How does a binder hold a site that mixes greasy strands, charged loops and a tail with almost no side chains? That was the problem posed by this target, a MoaD/ThiS family protein. Its hydrophobic residues needed covering, its acidic groups needed water or polar partners, and its terminal glycines offered only backbone.

The target sequence was: MQWQVTIDDDVQKIDLPKGSTASDLVNRLKLHPDGLLVVTDEEKMRPIPLISKLPDMPIRIILVASGG

The starting binder, a nanobody, was: QVQLVESGGGSVQAGGSLRLSCAASGYTRSLFLYGWFRQAPGKEREGVAALIPVLDKTYYADSVKGRFTVSLDNAKNTVYLQMNSLKPEDTALYYCAADRRISYGPLLTSAYRYWGQGTQVTVSA

In silico complex, binder last:
């Protein structure tokens, strides 16, 4: 199954098994989970808990600024 | 690719109210942190209020808490700062700021990449 994933305006298509979690996506991208939020990429974005299954829709990852 | 334009500044007497607006344009869909800052002559720029919309969190400097309210109108891509019970020490050039990333220190200038030109607020005794 393929998801469209956006990070800092960089858009990628990521293949993961159906039923994969937000944590599985973060691990596939080699990102550290405590420095980001995984959200639905829609008009009113909603956080996706790391343990939750990815919905069949565009996903966005919002990074946490290290200097802040 | 992102522009911020402040408006709504002016002169008021102490005890008065003003509402500042910050219109964001360009690629605004990637803005996840909004802040208001102010700078008085001879002073450092300081954080006043901030908003992280996806987390439904707001932050305020102690000096303005209870008097100022930050909000966002997503449909207009416009951030507001409602300033009530204004004091002469609130006199400053007020800046809108935004960023593509969130920050757990959202009242620090270092959290922000995009800045407006500022709008002057003057509060007379």
């Amino acid at each position: 199954m393929q998801w469209q994933v956006t990070i800092d305006d960089d858009v990628q298509k990521i293949d993961l098994p159906k039923g994969s979690t937000a944590s599985d996506l973060v691990n596939r991208l080699k990102l550290h989970p405590d420095g980001l939020l995984v959200v639905t990429d829609e008009e009113k974005m909603r956080p996706i808990p790391l343990i939750s299954k990815l919905p069949d829709m565009p996903i966005r990852i919002i990074l946490v600024a290290s200097g802040g | 690719q992102v522009q911020l334009v402040e408006s709504g500044g002016g002169s008021v007497q102490a005890g008065g109210s003003l509402r500042l607006s910050c219109a964001a344009s360009g690629y605004t869909r990637s803005l996840f942190l909004y802040g208001w800052f102010r700078q008085a002559p001879g002073k450092e720029r300081e954080g006043v209020a901030a908003l992280i919309p996806v987390l439904d969190k707001t932050y305020y400097a102690d000096s303005v808490k209870g008097r100022f309210t930050v909000s966002l109108d997503n449909a207009k891509n416009t951030v507001y700062l409602q300033m009530n019970s204004l004091k002469p020490e609130d006199t400053a050039l007020y800046y809108c700021a935004a960023d593509r990333r969130i920050s757990y220190g959202p009242l620090l200038t270092s959290a922000y990449r995009y800045w407006g030109q500022g709008t002057q607020v003057t509060v007379s005794a």

Every structure and outcome here was computed, and none was measured. Numbering runs sequentially along each chain, without an antibody scheme.

In the starting model, the binder's CDR3 ran along the target's last strand and tail. CDR2 rested on target L37 and M45, while CDR1 placed F32 against target M45, R60 and I62. Binder R29 and R100 formed salt bridges with target D41 and D9, respectively. Each step began from the best design so far, the parent sequence.

## Step 1: I102L and L108S

The CDR3 substitutions I102L and L108S were strongly disfavored by the calculation. Binder I102 had lain against target L37 and V64, its backbone hydrogen-bonded to L63 and A65, whereas binder L108 had only grazed the tail. The variant could not be placed reliably. Altered branching at 102 was a plausible cause, but the paired substitution left that open.

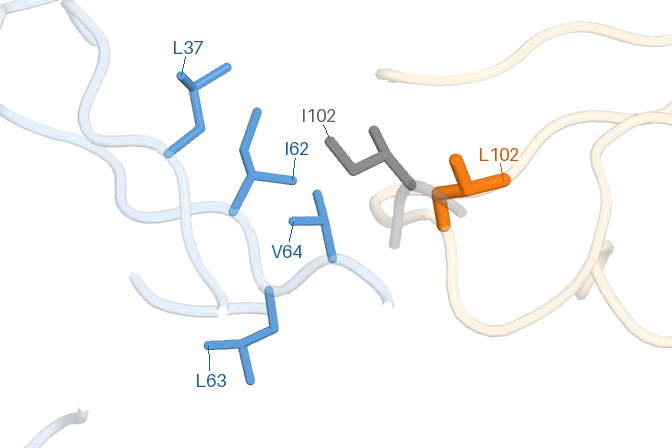
I102L is shown with the old side chain in gray, the new one in orange, and target L37, I62, L63 and V64 in blue. Only one of the repeated predictions is pictured each time, with dashes for its possible hydrogen bonds; the discussion ignores those that don't recur across predictions.

## Step 2: R101Y, I102V and S103A

The calculation also strongly disfavored R101Y, I102V and S103A together. On either side of binder I102, R101 had contacted target L63 and A65, and S103 had hydrogen-bonded to the backbone of target G68. No dependable complex emerged. Reshaping this stretch may have disturbed its pairing with the target strand.

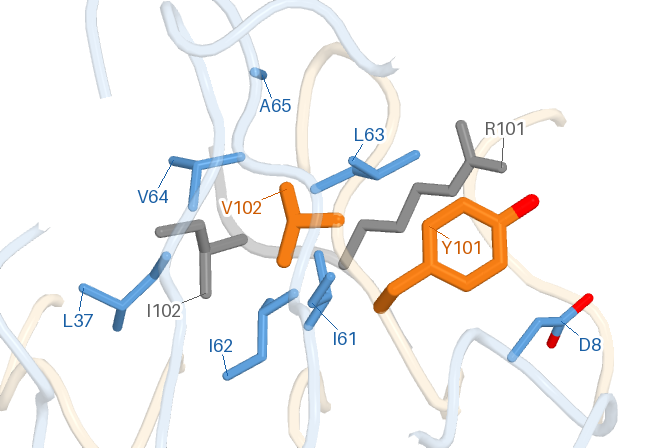
I102V and R101Y are shown with target residues including L37, L63, V64 and A65.

## Step 3: V54H

V54H, alone in CDR2, was heavily disfavored. The valine had rested on target M45, and with histidine the binder had no trustworthy placement. A larger, more polar ring probably suited this hydrophobic patch poorly.

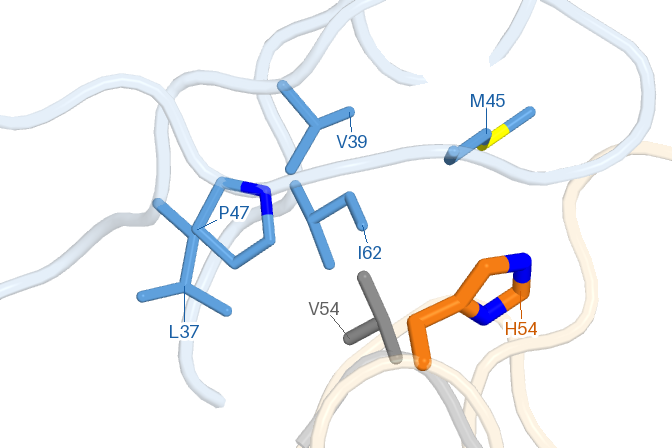
V54H is overlaid on the earlier design's pose, beside target L37, V39, M45, P47 and I62.

## Step 4: S30Y and V54Y

Combining S30Y in CDR1 with V54Y was strongly disfavored too. Binder S30 had only brushed target D9 and R60, and the new contacts could not be established. Both rings tried at 54 had fared badly, suggesting limited room near target M45, although S30Y could have contributed here.

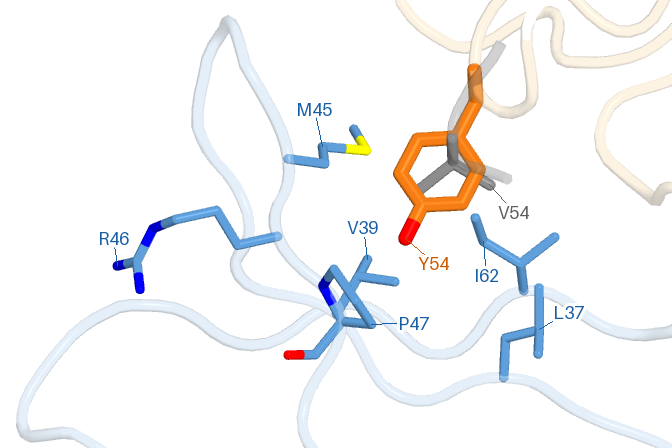
V54Y is shown with target residues including L37, V39, M45 and P47.

## Step 5: G105A

G105A in CDR3 was favored by the calculation and entered the parent sequence. The glycine had shared a backbone hydrogen bond with target G68, yet alanine made no persistent contact, so the contacts did not explain the gain. Alanine restricts backbone motion more than glycine and may have steadied the loop.

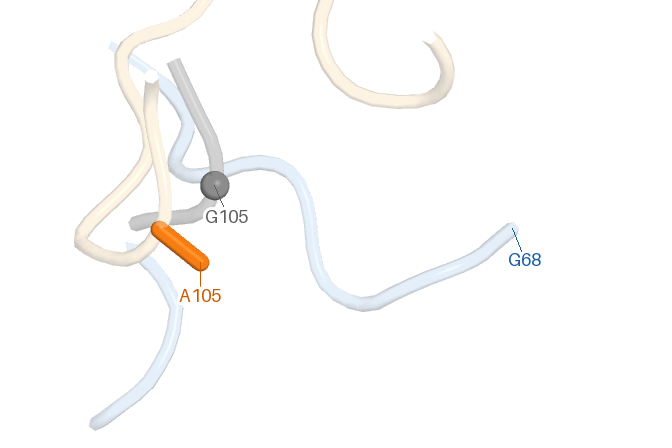
G105A is shown with target G68.

## Step 6: P53D

P53D in CDR2 was disfavored and set aside. The proline had made no lasting contact, and aspartate only skimmed target K44. Binder D56 gained a salt bridge to that lysine, while binder Y27 and V54 picked up target D9 and I62, respectively. These additions left the decline unexplained, though proline may have helped shape CDR2.

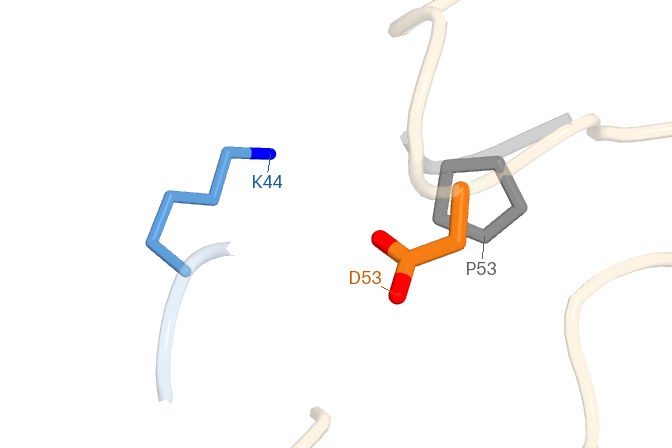
P53D is shown with target K44.

## Step 7: F32Y, P53D and A111M

The calculation was essentially indifferent to F32Y, P53D and A111M together, so the parent sequence stood. Binder Y32 kept the ring's contacts with target M45, R60 and I62 and added a hydrogen bond to R60, as did binder S30. In CDR3, M111 reached target A65 and G67, where alanine had lacked a regular partner, and binder I102 gained target I62. Binder D53 held no contact. Its earlier cost may have offset a benefit elsewhere.

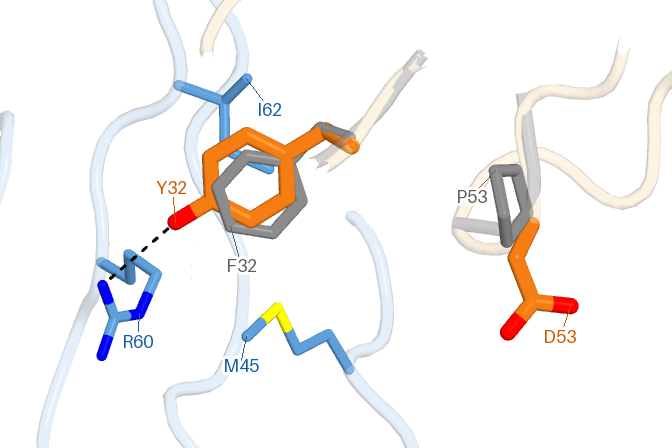
F32Y and P53D are shown with target M45, R60 and I62.

## Step 8: F32Y, I102F and A111M

The set F32Y, I102F and A111M was strongly disfavored. Binder Y32 and M111 repeated their contacts from the previous step. Binder F102 kept the backbone pairing and spread beyond target V64 onto L36, L37, I62 and L63. Suspicion fell on phenylalanine despite its wider reach, since its companions had just been tolerated.

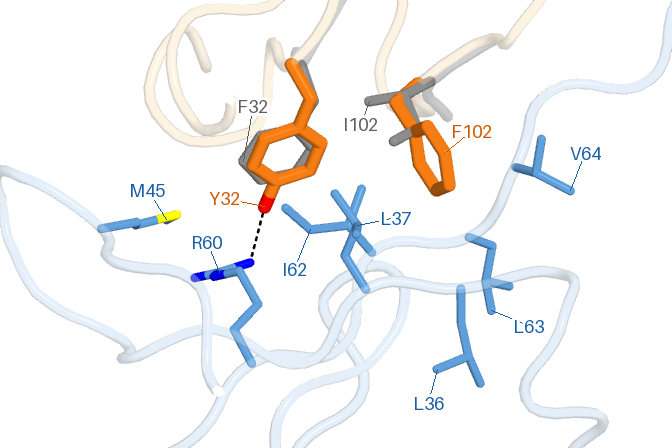
I102F and F32Y are shown with target residues including L37, M45, R60, I62 and V64.

## Step 9: R100K

R100K in CDR3 was neither clearly favored nor disfavored, and was not kept. In the parent sequence, arginine had formed salt bridges with target D8 and D9, while lysine retained only D8. A positive charge beside this acidic loop seemed to matter more than which group carried it.

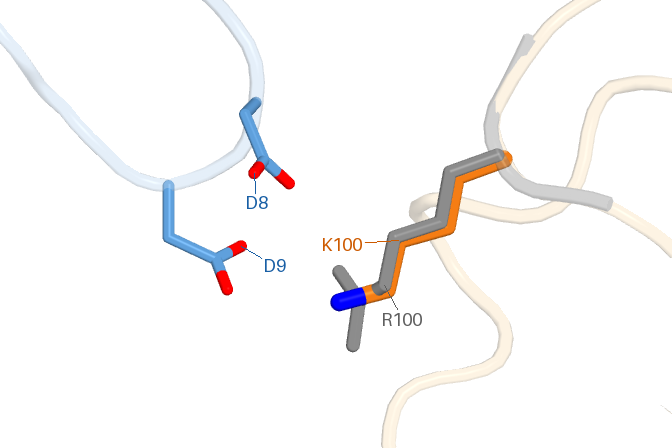
R100K is shown with target D8 and D9.

## Step 10: R100K and A111M

R100K with A111M was favored, and both joined the parent sequence. This time lysine paired with target D8 and D9, as arginine had. Methionine brought a previously unengaged position against target A65 and G67, and binder I102 gained target I62. Because R100K alone had been neutral, the comparison pointed to A111M, at least alongside lysine. Its long, flexible side chain probably gave the tail a surface to lie on.

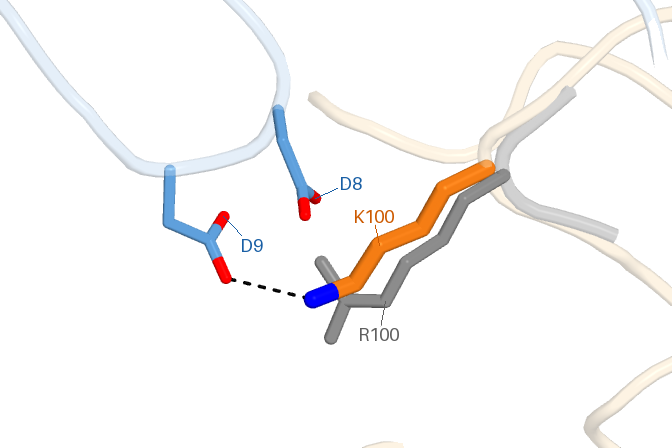
R100K is shown beside target D8 and D9.

## Step 11: I52L and I102F

The calculation strongly disfavored I52L in CDR2 combined with I102F. Neither side chain at 52 engaged the target consistently. Phenylalanine retained isoleucine's contacts and added packing against target L36 and L63. Binder V54 traded target M45 for P47, and binder R101 gained target V64, hinting that the ring had shifted the fit.

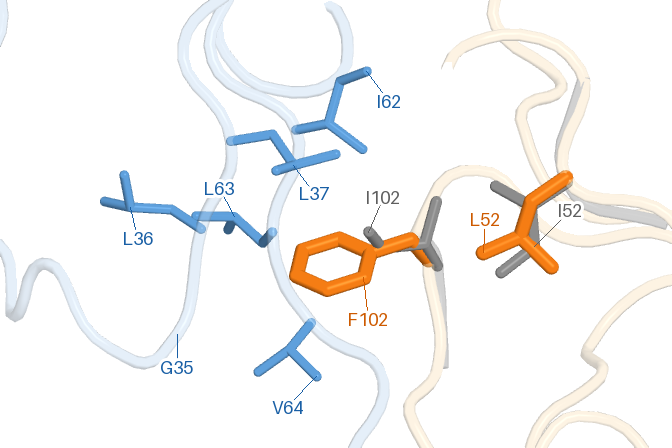
I102F and I52L are shown with target residues including L36, L37, I62 and V64.

## Step 12: P53D and I102F

Pairing P53D with I102F was also heavily disfavored. Position 53 still had no regular partner, and F102 covered the same enlarged patch. Binder V54, D56 and R101 gained target P47, K44 and V64, respectively. Those contacts did not explain the loss, and either substitution could have contributed.

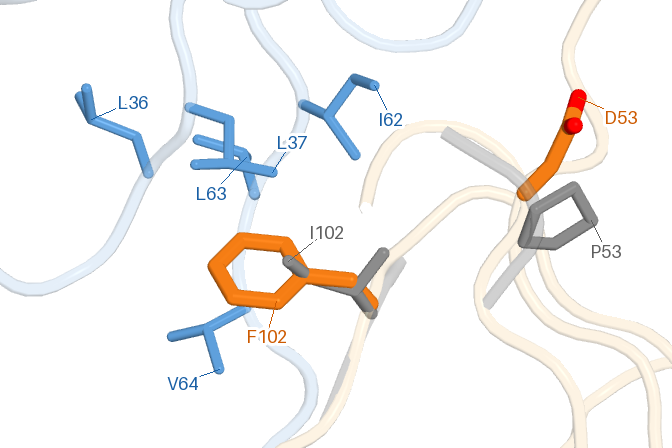
I102F and P53D are shown with target L36, L37, I62, L63 and V64.

## Step 13: I102F

By itself, I102F was strongly disfavored by the calculation, which showed that it needed no companion to do harm. The backbone hydrogen bonds to target L63 and A65 survived, and the ring again touched more of the target than isoleucine had. Contacts alone gave no reason for the loss. Compact, beta-branched isoleucine suits a strand, and it may have fitted where a broad ring caused strain.

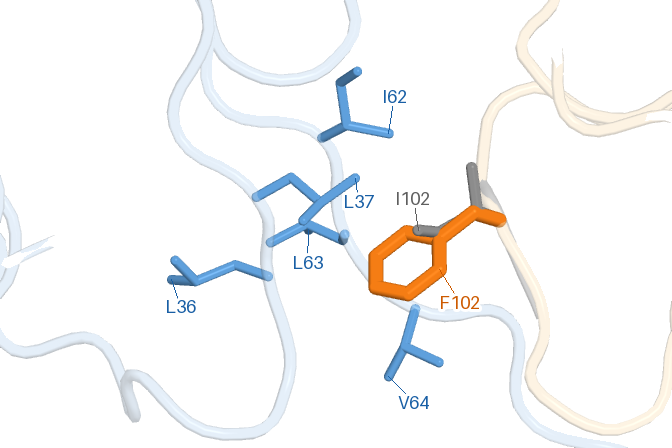
I102F is shown with target L36, L37, I62, L63 and V64.

## Step 14: F32Y and T109E

F32Y with T109E in CDR3 came out about even, leaving the parent sequence unchanged. Tyrosine again added a hydrogen bond to target R60, and binder V54 gained target P47. Neither threonine nor glutamate at 109 settled against the target. The extra hydrogen bond brought no evident advantage in this combination.

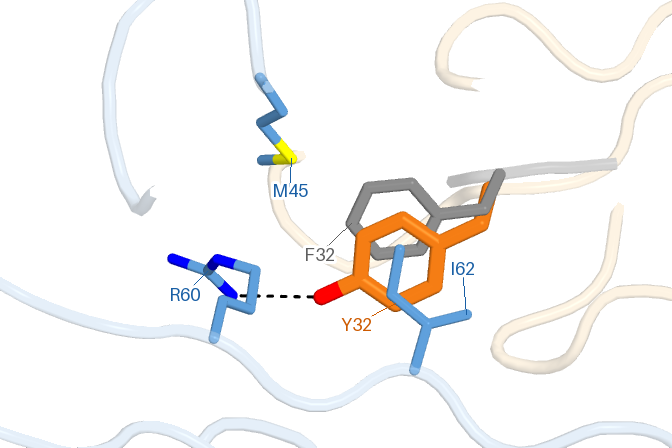
F32Y is shown with target M45, R60 and I62.

## Step 15: F32Y, I102F and T109E

Together, F32Y, I102F and T109E were strongly disfavored. Binder Y32 still bonded to target R60, binder E109 remained unengaged, and the ring at 102 again extended to target L36 and L63. Only I102F separated this variant from the neutral one before it, reinforcing the case for isoleucine.

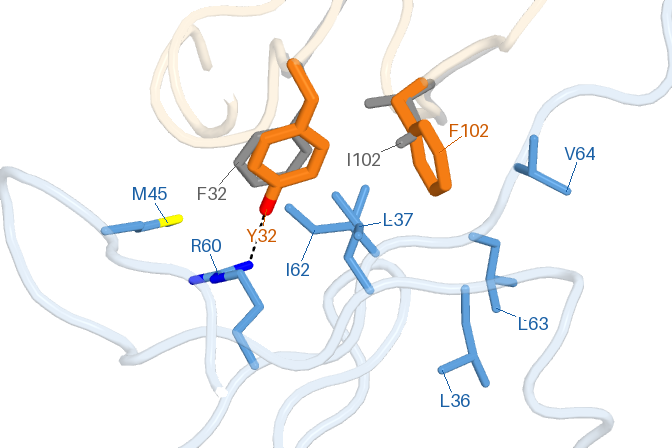
I102F and F32Y are shown with target residues including L36, L37, M45, R60 and I62.

## Step 16: F32Y, Y34K and A105R

The calculation favored F32Y, Y34K and A105R together, and all were kept. Binder Y32 added its hydrogen bond to target R60, while position 34 in CDR1 had no stable contact before or after. Binder A105 had by now settled against target G68, but arginine only brushed G67 and G68. Instead, binder Y104 gained packing and a backbone hydrogen bond with target G68, and binder V54 reached target P47. The tail may have become better seated, but no single substitution could be credited.

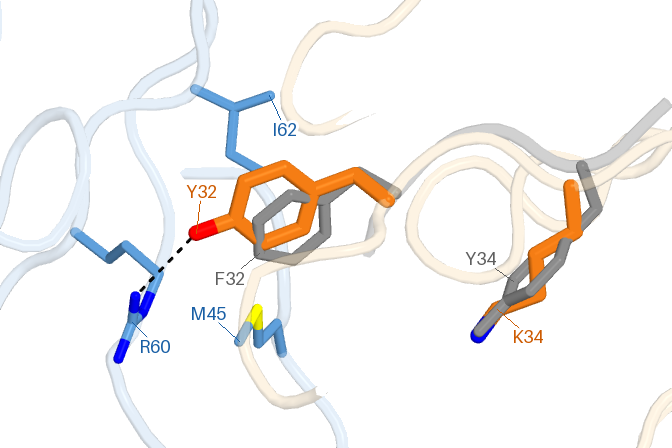
F32Y and Y34K are shown with target M45, R60 and I62.

## The final design and its interface

That step produced the best design overall: QVQLVESGGGSVQAGGSLRLSCAASGYTRSLYLKGWFRQAPGKEREGVAALIPVLDKTYYADSVKGRFTVSLDNAKNTVYLQMNSLKPEDTALYYCAADKRISYRPLLTSMYRYWGQGTQVTVSA

It carried F32Y, Y34K, R100K, G105R and A111M relative to the start. The calculation strongly favored it over that starting sequence and predicted its interface with confidence.

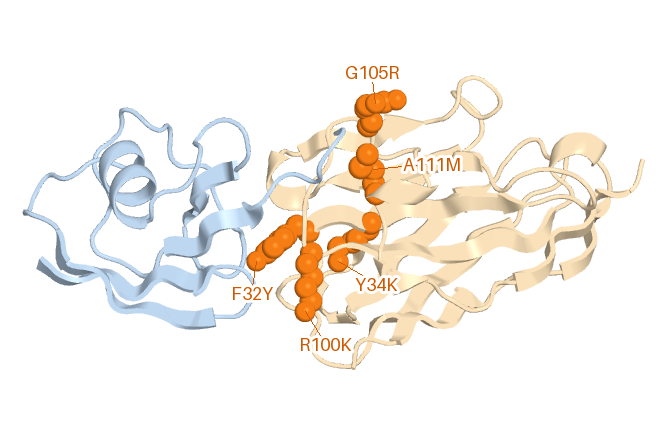
The final complex is shown with the target in pale blue, the binder in pale orange, and side chains that differ from the start as orange spheres.

The predictions favored a CDR3 paired by its backbone to target L63 and A65, with isoleucine at binder position 102 covering target L37, I62 and V64. Binder R101 and Y104 flanked that contact, and methionine at 111 met the tail. They favored small, hydrophobic valine at binder 54, beside L55, for the patch around target L37 and M45. Either phenylalanine or tyrosine served at binder 32 against target M45, R60 and I62. The preferred designs also kept positive charges facing the acidic loops, with binder R29 at target D41 and lysine or arginine at binder 100 near target D8 and D9.

The clearest things to avoid were phenylalanine at binder 102 and histidine at 54, followed by aspartate in place of P53. Tyrosine at 54 and leucine or valine at 102 were suspect, though tested only in combinations. At this site, the predictions appeared to favor a well-matched shape over simply touching more of the target.